Client: The target is a stress protein from Enterobacterales, with this sequence: MIRHILFITPADDASADQIKAVRAAFLCIPQQVEGVVSVEWGVNDSPEGKNAGYTHCVLMTFADEAARQRYLPHPAHDALKFIFRPVLREIIVLDFTLAPEDAAAVTLPGG

The starting antibody Fv, numbered sequentially along each chain, is: VH: QVQLQQSGAELVRPGTSVKISCKASGYTFINSYIGWVKQRPGHGLEWIGDIRLINGKTNYNEKFKGKATLTADTSSSTAYMQLSSLTSEDSAVYFCATSLNKKYYWGQGTTLTVSS VL: DIQMTQSSSSFSVSLGDRTTITCKASEDVNNSVAWFQQKPGNAPRLLISGGTTLQTGVPSRFSGSGSGKDYTLSITSLQTEDVATYYCQQRFDLTHTFGGGTKLEIK

This is the structural model for those sequences.
Amino acid sequence: MIRHILFITPADDASADQIKAVRAAFLCIPQQVEGVVSVEWGVNDSPEGKNAGYTHCVLMTFADEAARQRYLPHPAHDALKFIFRPVLREIIVLDFTLAPEDAAAVTLPGG
Amino acid sequence: QVQLQQSGAELVRPGTSVKISCKASGYTFINSYIGWVKQRPGHGLEWIGDIRLINGKTNYNEKFKGKATLTADTSSSTAYMQLSSLTSEDSAVYFCATSLNKKYYWGQGTTLTVSS
Amino acid sequence: DIQMTQSSSSFSVSLGDRTTITCKASEDVNNSVAWFQQKPGNAPRLLISGGTTLQTGVPSRFSGSGSGKDYTLSITSLQTEDVATYYCQQRFDLTHTFGGGTKLEIK
Repeated sequence: MIRHILFITPADDASADQIKAVRAAFLCIPQQVEGVVSVEWGVNDSPEGKNAGYTHCVLMTFADEAARQRYLPHPAHDALKFIFRPVLREIIVLDFTLAPEDAAAVTLPGG
Repeated sequence: QVQLQQSGAELVRPGTSVKISCKASGYTFINSYIGWVKQRPGHGLEWIGDIRLINGKTNYNEKFKGKATLTADTSSSTAYMQLSSLTSEDSAVYFCATSLNKKYYWGQGTTLTVSS
Repeated sequence: DIQMTQSSSSFSVSLGDRTTITCKASEDVNNSVAWFQQKPGNAPRLLISGGTTLQTGVPSRFSGSGSGKDYTLSITSLQTEDVATYYCQQRFDLTHTFGGGTKLEIK
């Protein structure tokens, strides 16, 4: 599995409707591109104040390298970039391949 | 009241450098961007670049890379633009500007004259 | 860089007339266009953001329209205080390119 993580600052003049459209476009990607396992959208709510001005996060997960290679040139990705570009002030992108030994989890009670 | 106050007019010789200041008041400076604009007669407005105050990240118009350097001092709520290797083509009015809560605020402009 | 072209550098208009100023982008900028007014000796003033959004304190006789590559600023019932130079700016990417400006003059 490959994690594709975006930290985003919207433009100061981006409207709530533009941001909502970007969110909707990201959340539609798993239905449009084979091998995109999940997309998650978040707004920073950390009380620590260590976000360095980034306010939004997108966490996308690819099944494998072939899925990432399919996504990058995909028309759905191009359409997303067109909607996203005027909303985007700053972005940091971090990708990594998840190895089984680099994960730890616990089972939550009740579940 | 949001205000951007720029330093005064500059008369300098070719080949030197100048540093123009933009002091902000009436809002939380670190949460903003400061952009810089050049205006020369016959050339209209040209976007030079901007600096994000919380992380110091800059974006430059390619035309001004190597000419302009954008910095800020958050303790004094002041942004700076340094122009290097000055020529007569750098003679212009320079504005700083910021965008806050979907409103745009401009400094009063700083006239730079580069004279041999 | 995305280029913004204002085809008319100046033109004369009569008081009370409707006037349009055009701006053409070199690529589709998805309504990410701002319009500024500048009077001699003053800093520019933002009139319109996002192609169509009128800024607080800007008279309702100003409006923006357009899509794709082609954008307009309209002034209905031109007033003497509207004599100025008008600039479009794309904000579709971080280069924030301005148009060359259009100066309005009174006949």

Consultant: All structures here are predicted, and every verdict on binding comes from assessing their interfaces by computation rather than from measurement.

Client: The first round makes heavy Y33F, heavy K57R and light L94F. What do the original residues touch?

Consultant: Heavy Tyr33 in CDR-H1 rests against the target's Asp12 and Arg89. Heavy Lys57 in CDR-H2 grazes target Glu90, and light Leu94 in CDR-L3 grazes target Leu88 and Arg89.

The combination is predicted to be beneficial and becomes the incumbent. Heavy Phe33 lies against target Arg89 and Glu90, while heavy Arg57 forms a salt bridge with Glu90 and a hydrogen bond to target Tyr54. Light Phe94 remains peripheral, and light Asn30 gains contacts with target Phe82 and Pro86. Arginine's broad charged group may reach partners that lysine misses, but no replacement can take sole credit.

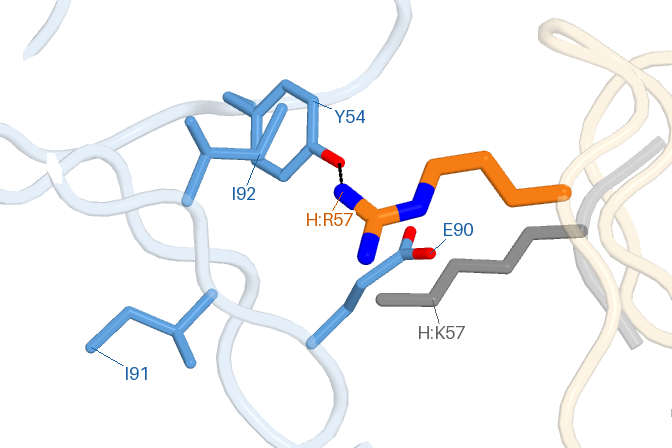
Heavy K57R beside target Tyr54, Glu90, Ile91 and Ile92, with the old side chain gray, the new one orange and the target's residues blue. The close-ups each come from a single predicted structure, whose polar contacts are dashed; the text counts only contacts that most of the models share.

Client: What about light F92Y?

Consultant: Light Phe92 in CDR-L3 covers the target's helical Phe82, Arg85 and Pro86. Adding the hydroxyl is predicted to be beneficial, so this is the new incumbent. Tyrosine keeps the same partners, while light Arg91 loses its salt bridge to target Asp13. The contacts do not explain the gain, though a polar tip may suit a ring lying near solvent.

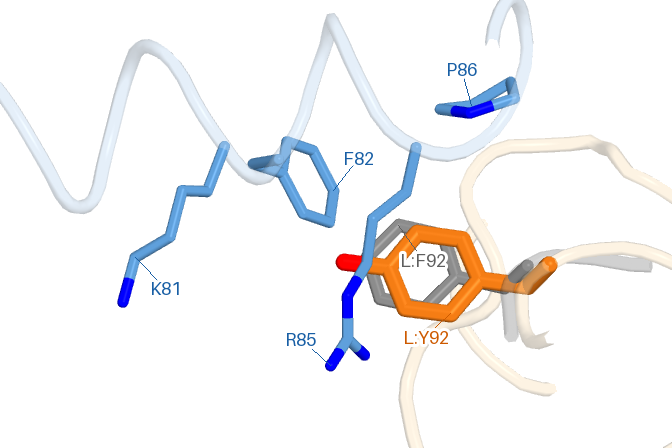
Light F92Y with target Lys81, Phe82, Arg85 and Pro86.

Client: How do heavy N101M, heavy K103H and light D28W fare together?

Consultant: In CDR-H3, heavy Asn101 hydrogen-bonds through its backbone to target Asp12, which heavy Lys103 only brushes. Light Asp28 in CDR-L1 sits against target Phe82.

This set is predicted to be strongly deleterious, and the incumbent stays. No reliable bound arrangement emerges, so there are no new contacts to read. Lost polarity near target Asp12 or tryptophan's bulk could be responsible.

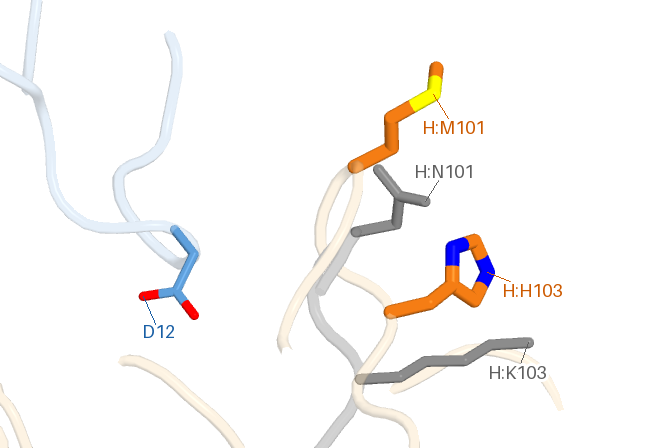
Heavy N101M and K103H near target Asp12.

Client: And light Y92S alone?

Consultant: Light Tyr92 spans target Phe82, Arg85 and Pro86. Serine there is predicted to be highly deleterious and is dropped. It reaches only Pro86, and heavy Phe33 and Arg52 lose their packing and salt bridge, respectively, with target Glu90. Light Arg91 regains its bridge to target Asp13, to little avail. Since serine also has a hydroxyl, the ring's broad surface seems to be what this helix needs.

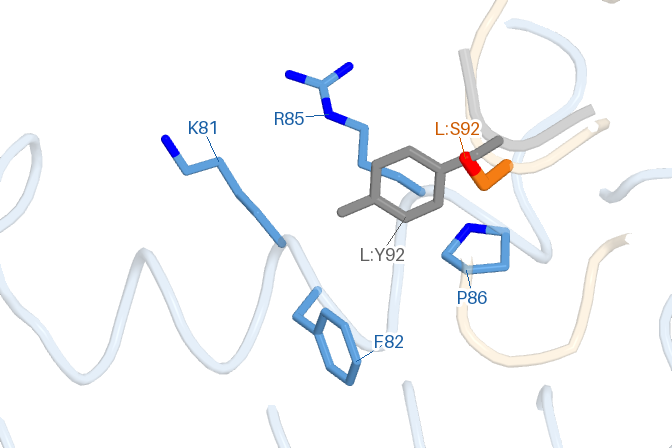
Light Y92S with target Lys81, Phe82, Arg85 and Pro86.

Client: What happens with heavy F33S and heavy K102T?

Consultant: Heavy Phe33 leans on target Arg89 and Glu90. Heavy Lys102 in CDR-H3 hydrogen-bonds to target Asp12 through both its backbone and its side chain.

The pair is predicted to be severely deleterious, leaving the incumbent in place. Heavy Ser33 hydrogen-bonds to target Asp12, but heavy Thr102 merely skims target Asp13. Heavy Ser99 loses its bond to Asp12, and heavy Arg52 ends up near the like-charged target Arg89. The new bonds apparently cannot make up for losing the ring, lysine's reach, or both.

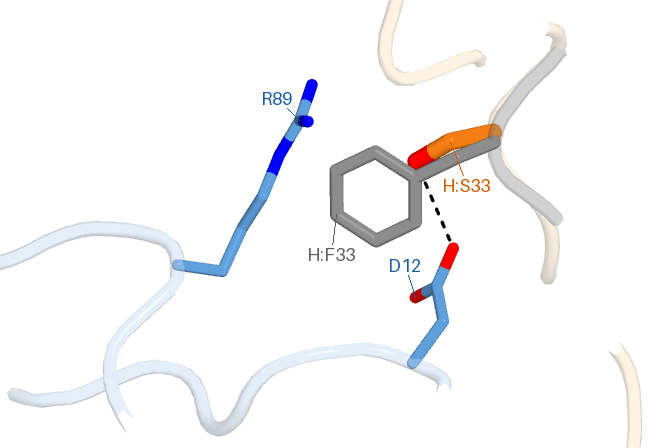
Heavy F33S near target Asp12 and Arg89, with the old binder laid onto the new pose.

Client: The next round combines heavy L53P, heavy L100V and light H96W.

Consultant: Heavy Leu53 in CDR-H2 has no lasting contact with the target. Heavy Leu100 in CDR-H3 is at the edge of target Asp12, and light His96 in CDR-L3 at the edge of target Arg89.

Together they are predicted to be strongly deleterious and are discarded. Light Trp96 presses on target Arg89, while heavy Pro53 and Val100 make no consistent contact. Heavy Arg52 leaves target Thr9 and lies close to Arg89, and heavy Phe33 loses target Glu90. The large indole may disturb this charged cluster, although its effect is not isolated.

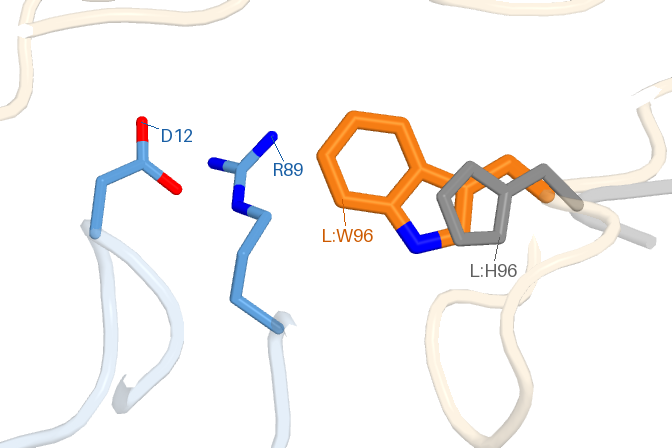
Light H96W with target Asp12 and Arg89.

Client: What of heavy I54V, heavy R57Y and light F94S?

Consultant: In the incumbent, heavy Ile54 in CDR-H2 nestles against the target's loop at Ala52 and Gly53. Heavy Arg57 pairs with target Glu90, and light Phe94 rests on target Leu88 and Arg89.

A large deleterious effect is predicted, so none is kept. The complex cannot be modelled with confidence. Removing a salt bridge while shrinking nonpolar side chains plausibly takes away too much support.

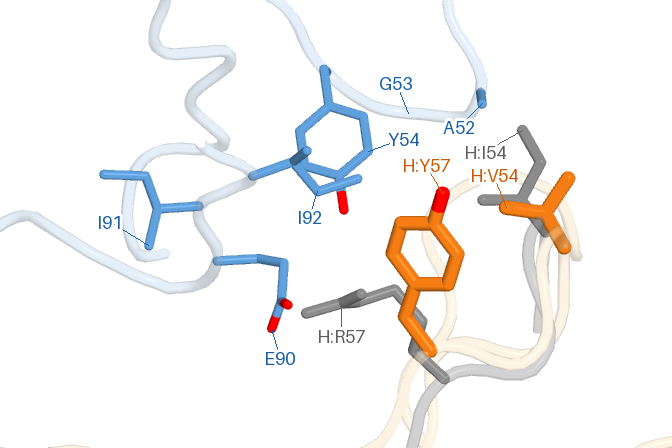
Heavy R57Y and I54V with target Ala52, Gly53, Tyr54, Glu90, Ile91 and Ile92.

Client: Suppose we take heavy F33H with light T52S.

Consultant: Heavy Phe33 contacts target Arg89 and Glu90, whereas light Thr52 in CDR-L2 has no regular partner. This is predicted to be deleterious, and the incumbent holds. Heavy His33 keeps Arg89 and adds a hydrogen bond to it, but loses Glu90. Light Ser52 stays out of contact, and light Arg91 recovers its bridge to target Asp13. The smaller, more polar ring is the likelier cause, suggesting that coverage matters more here than hydrogen bonding.

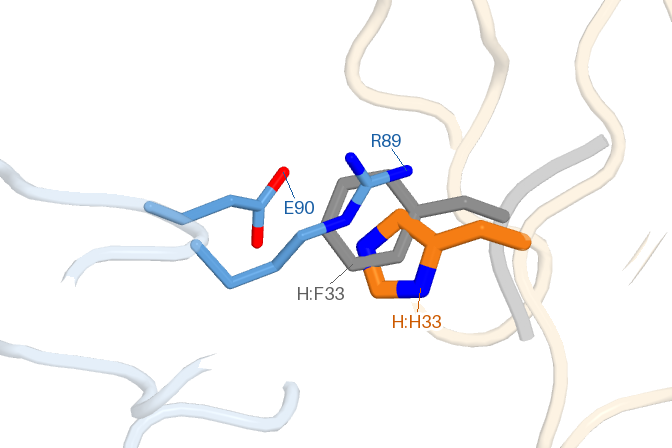
Heavy F33H with target Arg89 and Glu90.

Client: How about heavy R57K, heavy K102G and light N31G?

Consultant: Heavy Arg57 bridges to target Glu90, heavy Lys102 bonds to target Asp12, and light Asn31 in CDR-L1 makes no persistent contact.

The round is predicted to be highly deleterious and is set aside, with no trustworthy placement of the antibody. Lysine keeps the charge at heavy 57, but it hardly reached Glu90 in the starting design. The glycines may also loosen their loops.

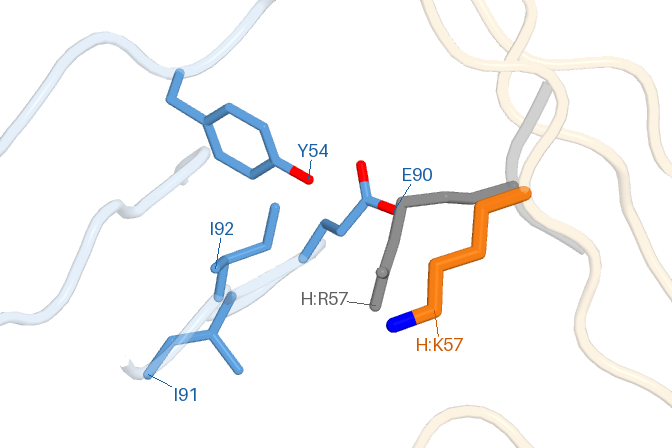
Heavy R57K near target Tyr54, Glu90, Ile91 and Ile92, with the variant laid onto the earlier design's pose.

Client: And heavy L100Q, heavy K102G and light Y92F?

Consultant: Heavy Leu100 brushes target Asp12, heavy Lys102 bonds to it, and light Tyr92 covers target Phe82, Arg85 and Pro86.

These are predicted to be severely deleterious, so the incumbent continues. Again the binding mode is uncertain. Phenylalanine at light 92 was compatible with a bound complex earlier, so suspicion falls mainly on the CDR-H3 replacements.

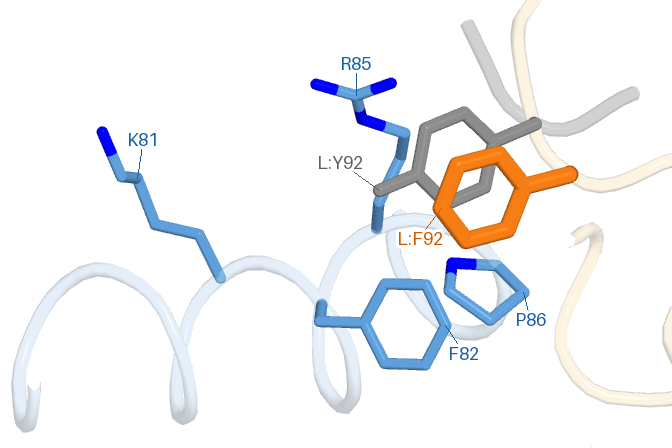
Light Y92F with target Lys81, Phe82, Arg85 and Pro86.

Client: What does heavy N101L do by itself?

Consultant: Heavy Asn101 uses its backbone to hydrogen-bond to target Asp12. Leucine is predicted to be deleterious and is not adopted. The backbone bond survives, so the contacts leave the loss unexplained. Asparagine may better support the loop's shape or suit the polar surroundings.

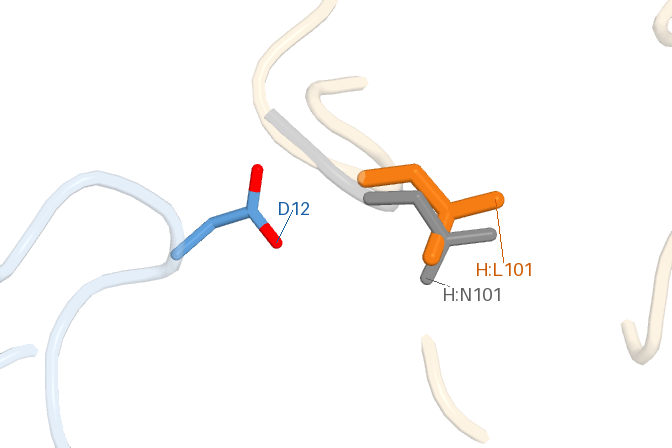
Heavy N101L beside target Asp12.

Client: Now consider heavy R57Y, light S32G and light Y92S.

Consultant: Heavy Arg57 pairs with target Glu90, light Ser32 in CDR-L1 just reaches target Pro86, and light Tyr92 lies across the same helix.

The outcome is predicted to be strongly deleterious, with no change of incumbent and no dependable structure for the complex. Light Y92S was already very costly alone, so this says little about the other replacements.

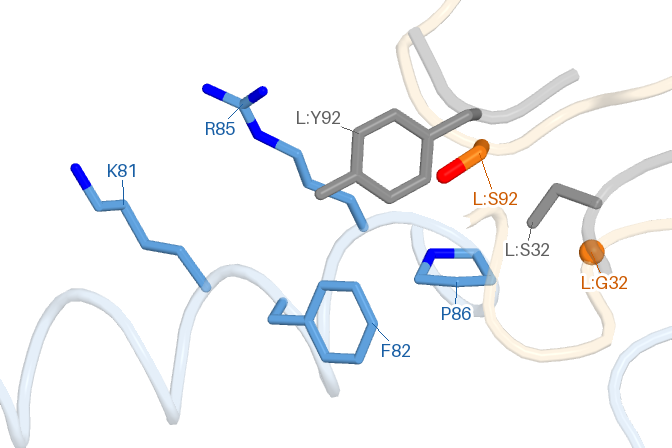
Light Y92S and S32G with target Lys81, Phe82, Arg85 and Pro86.

Client: What follows from heavy K102G with light D28G?

Consultant: Heavy Lys102 holds target Asp12, and light Asp28 touches target Phe82. Placing glycine at both is predicted to be highly deleterious, and the incumbent remains. The models offer no convincing docking, as in every round containing heavy K102G. That hints that lysine's side chain helps secure the target's acidic loop, though it is never replaced alone.

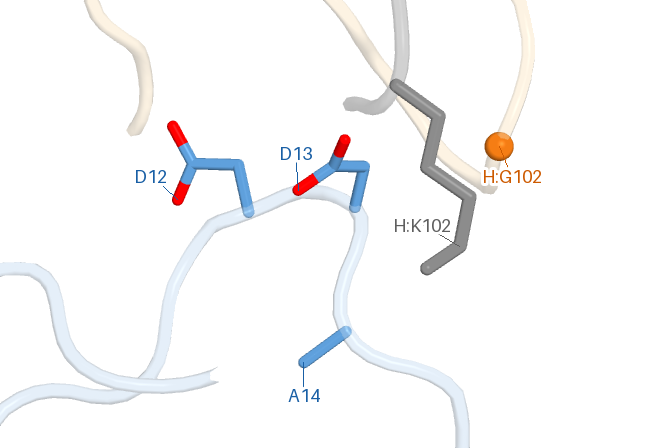
Heavy K102G with target Asp12, Asp13 and Ala14.

Client: How do heavy F33I and heavy N55T compare?

Consultant: Heavy Phe33 lies on target Arg89 and Glu90, and heavy Asn55 in CDR-H2 hydrogen-bonds to target Tyr54.

They are predicted to be deleterious and are not carried forward. Heavy Ile33 keeps only Arg89, heavy Thr55 just skims target Ala52 and Tyr54, and heavy Ile54 slips off target Gly53. A branched side chain may cover less than a flat ring, and threonine may be too short for asparagine's bond. Either could account for the loss.

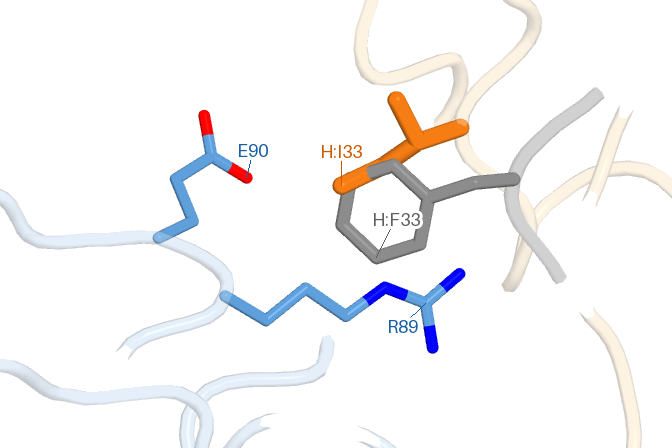
Heavy F33I with target Arg89 and Glu90.

Client: What about heavy L53P with light S32A?

Consultant: Heavy Leu53 has no stable target partner, and light Ser32 only grazes target Pro86. This pair is predicted to be beneficial and takes over as the incumbent. Light Ala32 settles against Pro86, while heavy Pro53 still makes no lasting contact. Heavy Lys102 gains a hydrogen bond to the backbone of target Ala14, and light Arg91 bridges to target Asp13 again.

A methyl group plausibly suits proline's nonpolar ring better than a hydroxyl does. Heavy Pro53 might stiffen its loop, but it also appeared in a much poorer combination, and the contributions cannot be separated.

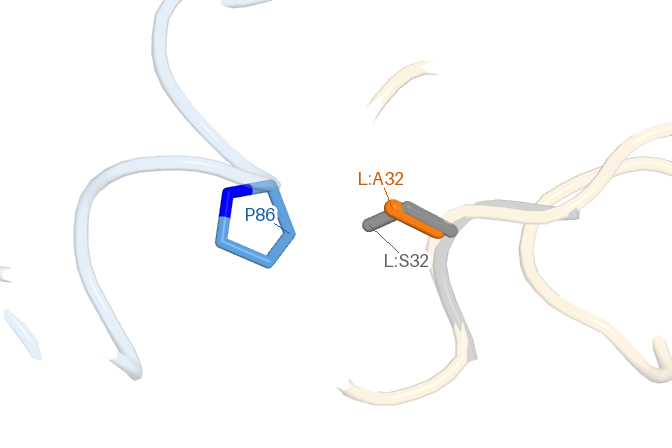
Light S32A beside target Pro86.

Client: Which design is best overall?

Consultant: This incumbent, which carries heavy Y33F, L53P and K57R with light S32A, F92Y and L94F. It is predicted to bind far better than the starting design, with a confidently modelled interface. Its sequence is: VH: QVQLQQSGAELVRPGTSVKISCKASGYTFINSFIGWVKQRPGHGLEWIGDIRPINGRTNYNEKFKGKATLTADTSSSTAYMQLSSLTSEDSAVYFCATSLNKKYYWGQGTTLTVSS VL: DIQMTQSSSSFSVSLGDRTTITCKASEDVNNAVAWFQQKPGNAPRLLISGGTTLQTGVPSRFSGSGSGKDYTLSITSLQTEDVATYYCQQRYDFTHTFGGGTKLEIK

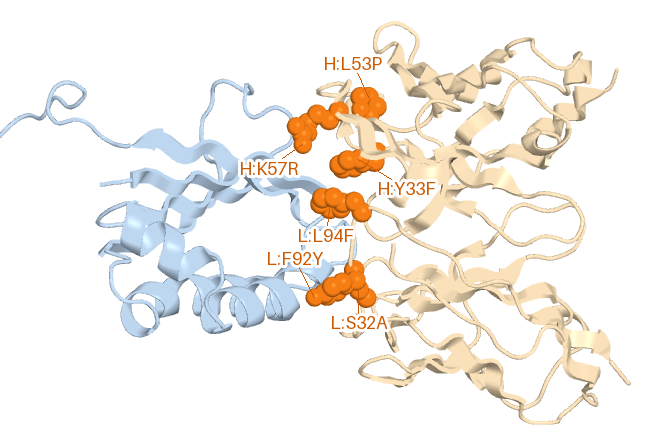
The whole final complex, with the target pale blue, the binder pale orange and the side chains that differ from the start as orange spheres.

Client: So what does this target want from a binder?

Consultant: On the target's helix at Phe82, Arg85 and Pro86, the predictions favor an aromatic ring at light 92, preferably tyrosine, supported by light Asp28, Asn30 and a small nonpolar Ala32.

Around target Arg89 and Glu90, they favor complementary charges, with heavy Asp50 facing Arg89 and heavy Arg52 and Arg57 facing Glu90. Heavy Phe33 and light Phe94 supply flat packing surfaces, while heavy Ile54 and Asn55 hold the target loop at Ala52 and Gly53.

At target Asp12, they favor a polar CDR-H3 that retains heavy Ser99, Asn101 and Lys102. The salt bridge from light Arg91 to target Asp13 appears in better and worse designs alike, so it is a poor guide.

The clearest things to avoid are serine at light 92 and leucine at heavy 101, each tested alone. Combined replacements also argue, less firmly, against giving up heavy Phe33, Arg57 or Lys102, or placing tryptophan at light 28 or 96. In these predictions, an added hydrogen bond or salt bridge does not make up for lost aromatic packing.